Biochemist: The target is an N-acetyltransferase domain-containing protein from Eubacteriales, possibly just one domain of it: MECIIEKNPSEYTINQIVSIAHDYTKDYFTTNVPEDTRIDLMFQRTIYLKKQEEIISFINFTCMDGTLQIMLMATKRTYGNRGYGKKLMLNFFEHIRQLGFSQVEVYTVPPKSKPIYKATLDFYKYMGFEIIKEYTELWESGAIQLRANI

The starting design is an 80-residue minibinder: GVELLRIIKHPDFNVYSLMGIDSKGKGRFITIIVDKDGKAKVADVTDDPLKAPKIPIQPIKEVTEEKLKQVAEDFIKKID

Backbone model:
Amino acid sequence: MECIIEKNPSEYTINQIVSIAHDYTKDYFTTNVPEDTRIDLMFQRTIYLKKQEEIISFINFTCMDGTLQIMLMATKRTYGNRGYGKKLMLNFFEHIRQLGFSQVEVYTVPPKSKPIYKATLDFYKYMGFEIIKEYTELWESGAIQLRANI
Amino acid sequence: GVELLRIIKHPDFNVYSLMGIDSKGKGRFITIIVDKDGKAKVADVTDDPLKAPKIPIQPIKEVTEEKLKQVAEDFIKKID
Repeated sequence: MECIIEKNPSEYTINQIVSIAHDYTKDYFTTNVPEDTRIDLMFQRTIYLKKQEEIISFINFTCMDGTLQIMLMATKRTYGNRGYGKKLMLNFFEHIRQLGFSQVEVYTVPPKSKPIYKATLDFYKYMGFEIIKEYTELWESGAIQLRANI
Repeated sequence: GVELLRIIKHPDFNVYSLMGIDSKGKGRFITIIVDKDGKAKVADVTDDPLKAPKIPIQPIKEVTEEKLKQVAEDFIKKID
């Protein structure tokens, strides 16, 4: 199992990440997320876990007005609940710490709007993220701003 | 111009991140700020947003996507 960090990943890598995102449009993601992800990966960085040629879990990230932000994170559904999300997040924290960042943010859907996101919120809290602010106007669903000090 | 591919709103609607391809096929990450009078201007253009400086932000008002595209295109034209 390799952990790989890339700026400008190959089309092969992008296609696998987009495919994982597409699978999640059934329950978590809005239908625009796969195409937004393809565009984002032309400009953003990605860190992912790979087993041979298969991408297992990924974090796409960038800086938004000087703040390092996770733009999308997912673990391939067939590999869920096996600790890969935690493993990837810990590698990600180490990487961005080495880049000189002391904190990272992520926005997620409030569980009040979509109950399936309770597990997502709990995961981020488990990894050390804290709720900073809740927005009603940023996304139609609303959004929770989370931050971790690293 | 710039072929706009993606617009991302920041909290408080006074900073916008745009991702696009310029007339030479080069990818551009463009930060636009909007002041209290609704005037939009380019604050930064980069191909590596992790190295871009933080821009002080004050809440004002939302601006249209059409206006954001216009501001970005005008700025890129100046530096080409």

Where do they meet?

Structural biologist: The binder's first two strands face the target's helical residues D36, I39, D40 and M42, along with F43 and M64. A long binder loop lies against target R45, T62 and F101. Every structure and every effect on binding here is computed, not measured.

Biochemist: I'll compare each candidate with the best design so far, the parent sequence. Binder K26, on the third strand, has no steady target contact. Is K26N deleterious to binding?

Structural biologist: No, it is predicted to be neutral, and the parent sequence stays. The candidate has no reliable pose, so I can't say what the asparagine does.

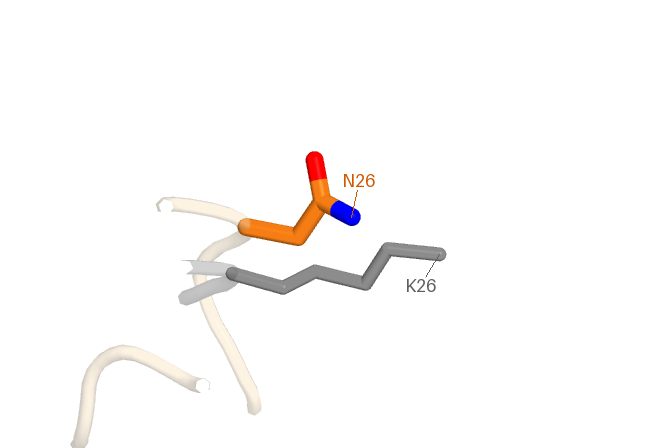
Close-up of K26N, with the old side chain gray and the new one orange; target residues, blue in these views, are too distant to appear here. The close-ups each come from a single predicted structure, whose polar contacts are dashed; the text counts only contacts that most of the models share.

Biochemist: L50, in the long loop, rests against target R45, T62, C63 and F101. With L50N, would the complex be more or less stable?

Structural biologist: Less stable, by prediction, and the binder can't be placed with confidence. A small polar amide is probably a poor substitute for leucine beside an aromatic ring.

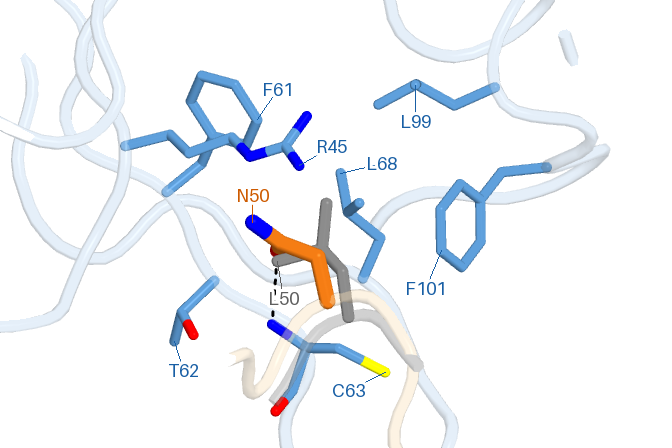
L50N beside target R45, T62, C63 and F101.

Biochemist: Is L50H, at that same spot, better, worse or the same as the parent sequence?

Structural biologist: Predicted to be worse, again with an uncertain pose. Histidine offers more bulk, but its flat, polar ring may not suit a patch that accommodates leucine.

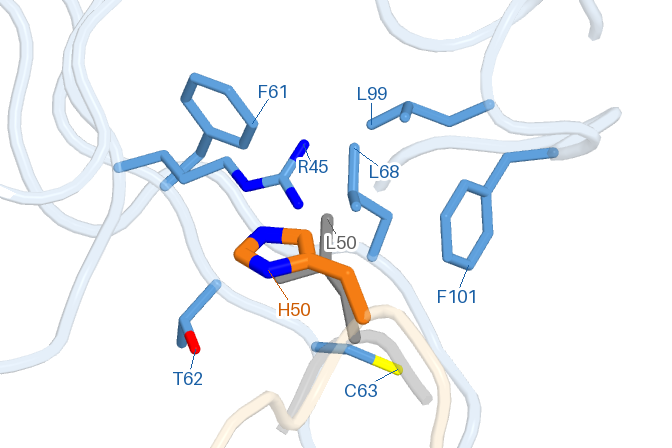
L50H beside target R45, T62, C63 and F101.

Biochemist: Nearby, binder D48 forms a salt bridge with target R45. Is D48T deleterious?

Structural biologist: Yes, in the prediction. No dependable pose emerges, but threonine is uncharged, so losing the ion pair is the likely cost.

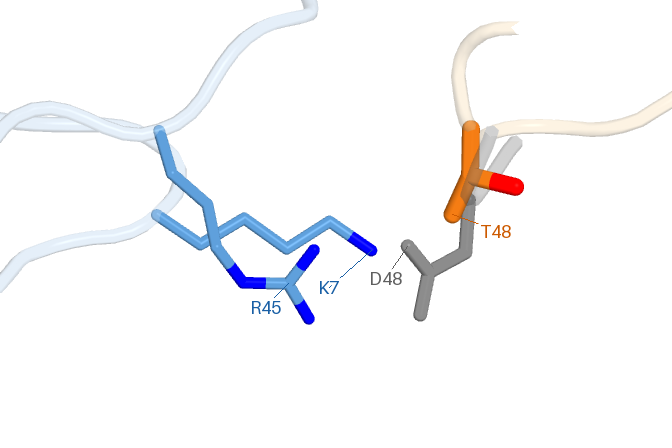
D48T laid onto the parent's pose, with target K7 and R45.

Biochemist: H10, on the first strand, lies against target M64 and D65. Would H10R make the complex more or less stable?

Structural biologist: More stable, as modelled, so H10R joins the parent sequence. The arginine keeps the M64 contact, hydrogen-bonds to target Q69 and forms a salt bridge with E105, while binder V15 now touches target D65. Its length probably lets the stem cover methionine while the charged tip reaches polar partners.

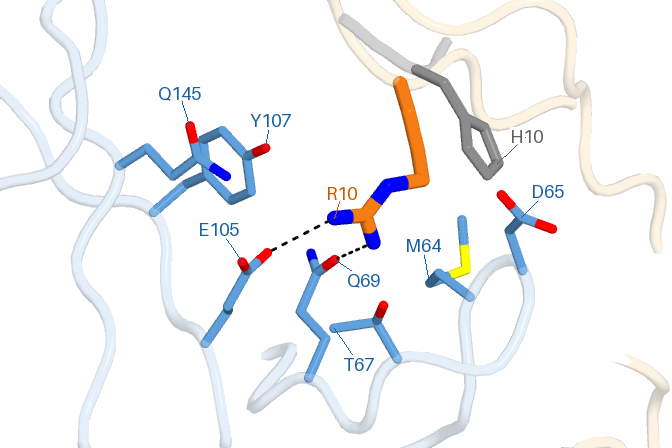
H10R among target M64, D65, Q69 and E105.

Biochemist: T31, on the third strand, makes no lasting contact with the target. How does T31E compare?

Structural biologist: It is predicted to bind worse, despite a new hydrogen bond to the backbone of target D65. Bringing a carboxylate close to that acidic residue may cost more than the bond returns.

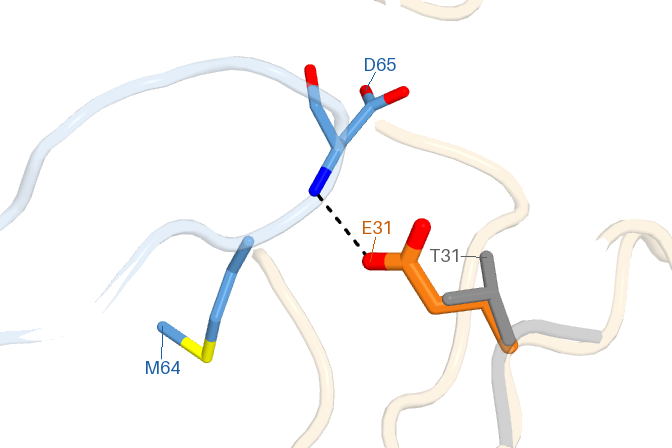
T31E near target M64 and D65.

Biochemist: R6, on the first strand, touches target D36 and I39 and makes salt bridges with D36 and D40. Is R6F deleterious?

Structural biologist: Yes, computed binding suffers, and the pose is in doubt. Phenylalanine could plausibly lie against isoleucine, but it has no charge to offer the aspartates.

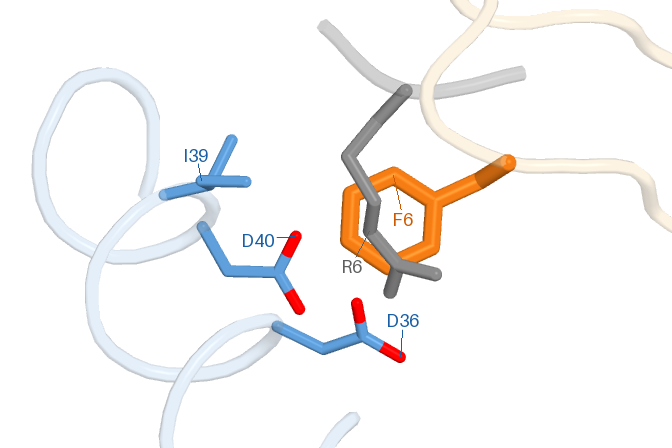
R6F laid onto the parent's pose, with target D36, I39 and D40.

Biochemist: Back to L50, against target R45, T62, C63 and F101. More or less stable with L50V?

Structural biologist: Less stable, the prediction says. Valine keeps R45, T62 and F101 but loses C63. Binder I55 loses its backbone hydrogen bond to target D65, and binder K51 approaches the like-charged target R45, although binder R10 gains a salt bridge with D65. I infer that this position needs leucine's reach as well as its hydrophobicity.

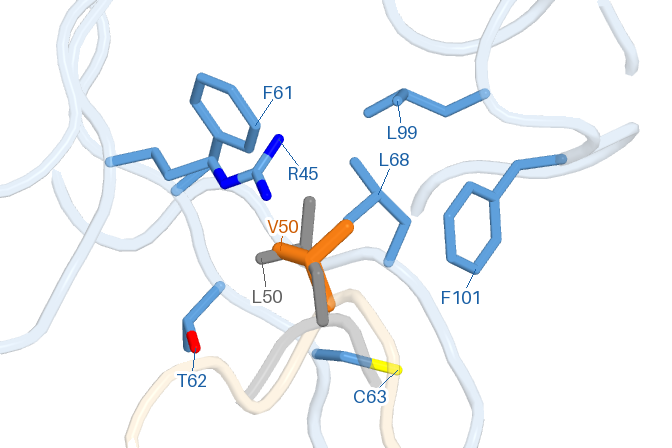
L50V beside target R45, T62, C63 and F101.

Biochemist: L5, on the first strand, sits on target I39, M42 and F43. Is L5M better, worse or the same?

Structural biologist: Far worse by prediction, with no trustworthy pose. That is a large effect for a conservative swap. Leucine's branched shape may fit better than flexible methionine, but I have no contacts to confirm it.

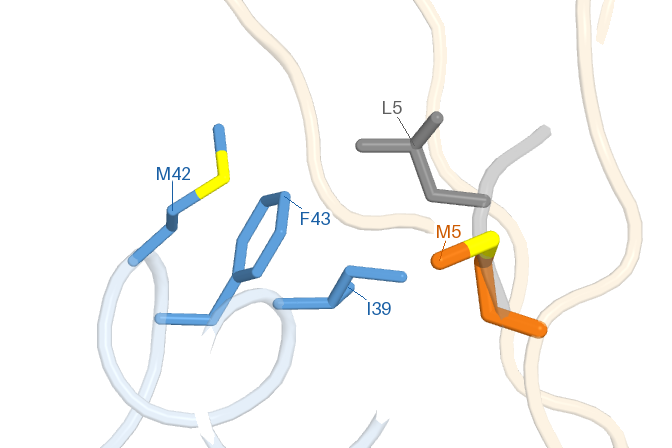
L5M laid onto the parent's pose, with target I39, M42 and F43.

Biochemist: Binder M19, on the second strand, also touches target F43. Is M19W deleterious?

Structural biologist: Yes, severely so in the prediction, and the binder's placement is unresolved. The large, rigid indole may simply not fit where methionine does.

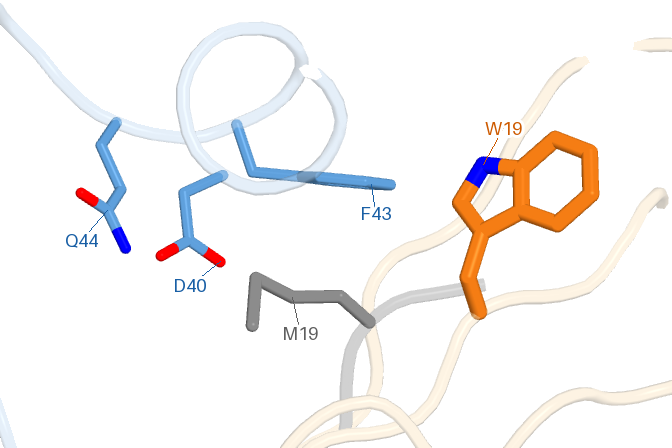
M19W laid onto the parent's pose, with target D40, F43 and Q44.

Biochemist: And if M19F put a smaller ring at that F43 contact, would the complex be more or less stable?

Structural biologist: Less stable than the parent sequence, as computed. The ring still touches F43, but binder R10 trades target E105 for D65, and the backbone hydrogen bonds from binder D47 and I55 to target K7 and D65 disappear. An aromatic here seems to disturb the fit elsewhere.

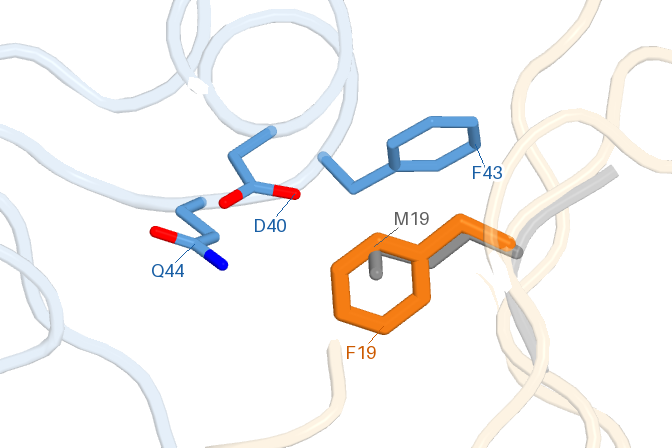
M19F near target D40, F43 and Q44.

Biochemist: D12, in a binder loop, has a salt bridge with target K133, and both rests on and hydrogen-bonds to Y135. Where does D12E rank?

Structural biologist: Its predicted binding is worse. Glutamate only grazes Y135 and loses the K133 pairing, though binder R10 gains a salt bridge with target D65. The charge is unchanged, so the extra methylene probably puts the carboxylate out of position.

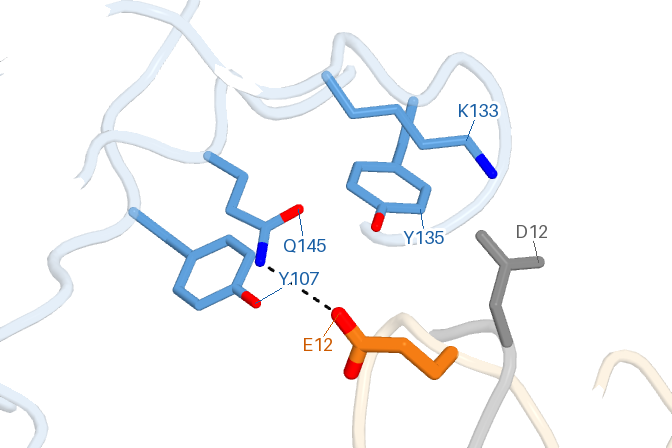
D12E near target Y107, K133 and Y135.

Biochemist: K9, on the first strand, just brushes target L138. Is K9E deleterious?

Structural biologist: No, it is predicted to be strongly advantageous, and the parent sequence now carries H10R+K9E. The glutamate itself only skims target L138 and W139, but the pose shifts. Binder I8 gains contact with target M71, R10 with Y107, and F13 with M64. Meanwhile binder L5 leaves target M42, and the salt bridges from R10 to target E105 and from D12 to target K133 are lost. The new packing may account for the gain, but the contacts don't explain why reversing this charge moves the binder.

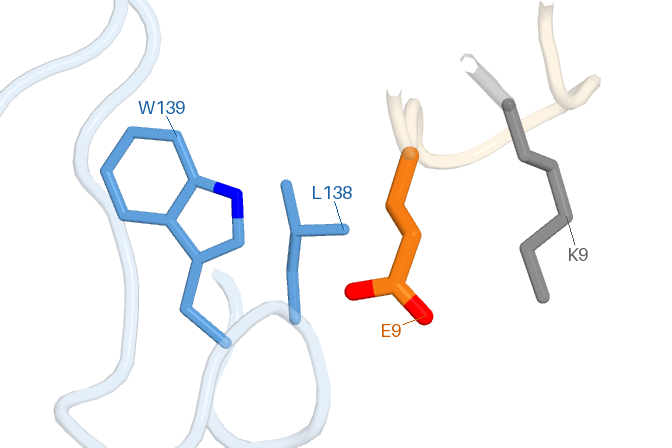
K9E near target L138 and W139.

Biochemist: In this pose, F29 on the third strand lies against target M42 and F43. More or less stable with F29A?

Structural biologist: About equally stable by prediction, so it isn't adopted. Alanine keeps only F43, and binder L5, K51 and K54 lose contacts with target I39, L99 and D65, respectively. Apparently the ring contributes little overall, though it is unclear why those losses are tolerated.

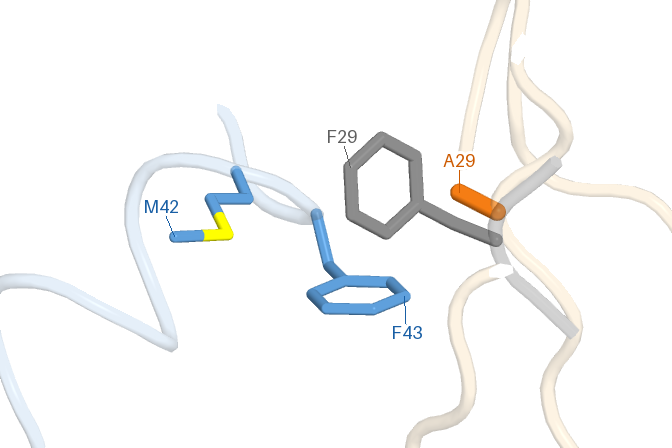
F29A beside target M42 and F43.

Biochemist: D47, in the long loop, hydrogen-bonds through its backbone to target K7. Is D47V better, worse or the same?

Structural biologist: Far worse, as modelled. The pose moves, valine finds no steady partner, and binder K54 loses touch with target D65. Since the original bond uses the backbone, aspartate may help by shaping the loop, or by carrying a negative charge near the lysine.

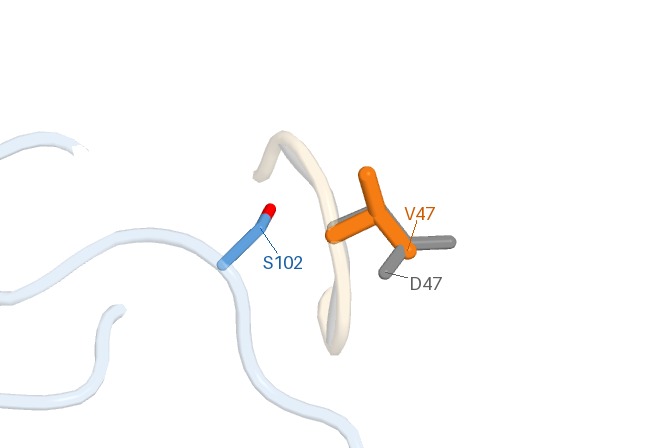
D47V with the old binder laid onto the new pose, near target S102.

Biochemist: Return to R6, with its contacts to target D36, I39 and D40. Is R6Y deleterious?

Structural biologist: Yes, the predicted loss is large, and no convincing pose is found. Tyrosine can hydrogen-bond, but like phenylalanine it lacks the positive charge this acidic patch appears to need.

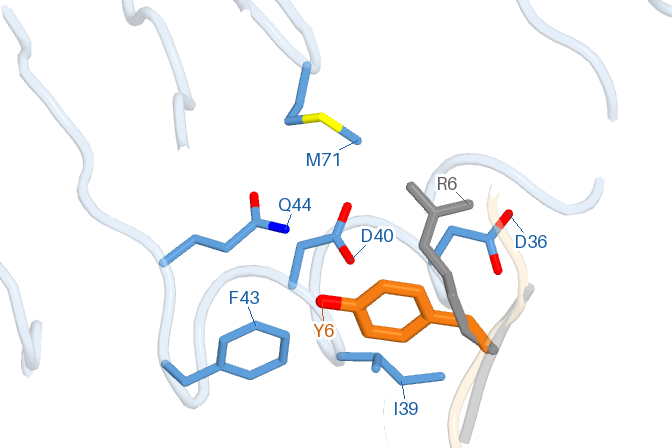
R6Y laid onto the parent's pose, with target D36, I39, D40 and F43.

Biochemist: What about D47Y, at the backbone link to target K7? More or less stable?

Structural biologist: Much less stable in the prediction, with the binding mode left uncertain. As with valine, removing the small acidic side chain may unsettle the loop.

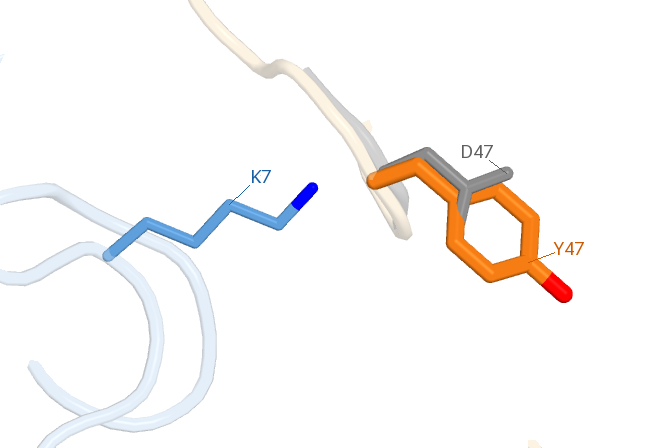
D47Y laid onto the parent's pose, with target K7.

Biochemist: K51, in the same loop, hydrogen-bonds to the backbone of target L99. How does K51L compare with the parent sequence?

Structural biologist: It is expected to bind worse. Leucine's side chain can't make that bond and hardly reaches target F101, so it seems to give up a polar contact for very little packing.

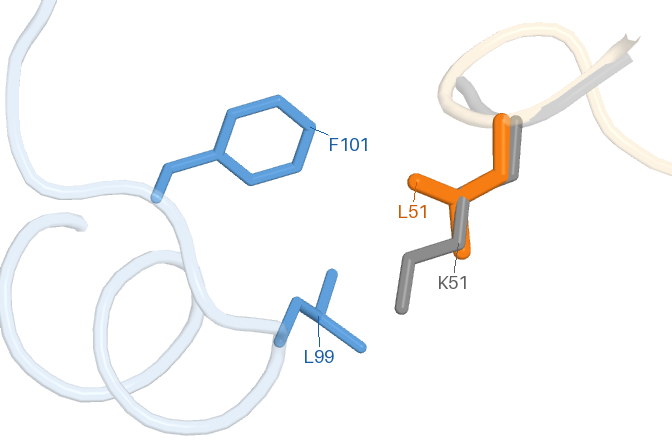
K51L near target L99 and F101.

Biochemist: L50 now nestles against target R45, F61, T62 and F101. Is L50Q deleterious?

Structural biologist: Yes, heavily so by prediction, and the pose is unreliable. Glutamine has the length, but its amide probably sits poorly against the phenylalanines, in keeping with the other polar replacements.

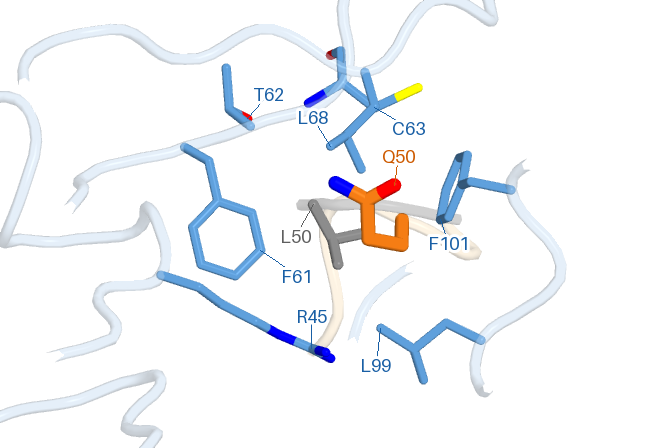
L50Q beside target R45, F61, T62 and F101.

Biochemist: Which design is best overall?

Structural biologist: H10R+K9E, which has a confidently modelled interface and is predicted to bind far better than the starting design: GVELLRIIERPDFNVYSLMGIDSKGKGRFITIIVDKDGKAKVADVTDDPLKAPKIPIQPIKEVTEEKLKQVAEDFIKKID

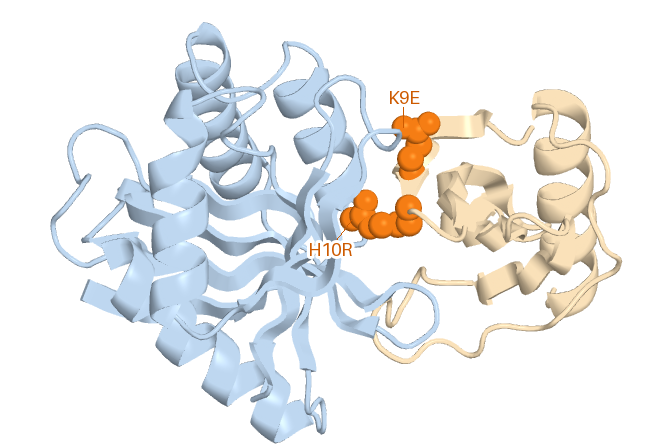
The whole final complex, target pale blue and binder pale orange, with the side chains of H10R+K9E as orange spheres.

Biochemist: So what does this target want from a binder?

Structural biologist: On the strands, the predictions favor arginine at binder position 6 for target D36 and D40, and arginine at 10, lying over target M64 and Y107 and bonding to Q69. They favor glutamate over lysine at 9, seemingly through the overall pose. Binder I8, F13 and V15 also cover target M64, though their roles are untested. Leucine at 5 and methionine at 19, near target I39 and F43, and aspartate at 12 each outrank the replacements tried before the pose shift.

In the long loop, they favor aspartate at 47 and 48, by target K7 and R45, leucine at 50 against target F61, T62 and F101, and lysine at 51 for the backbone of target L99.

They disfavor aromatics at binder positions 6 and 19, polar or shorter side chains at 50, removing the charges at 47, 48 and 51, and glutamate at 31 beside target D65. Even the mild-looking L5M and D12E lower predicted binding, so shape appears to matter alongside chemical class.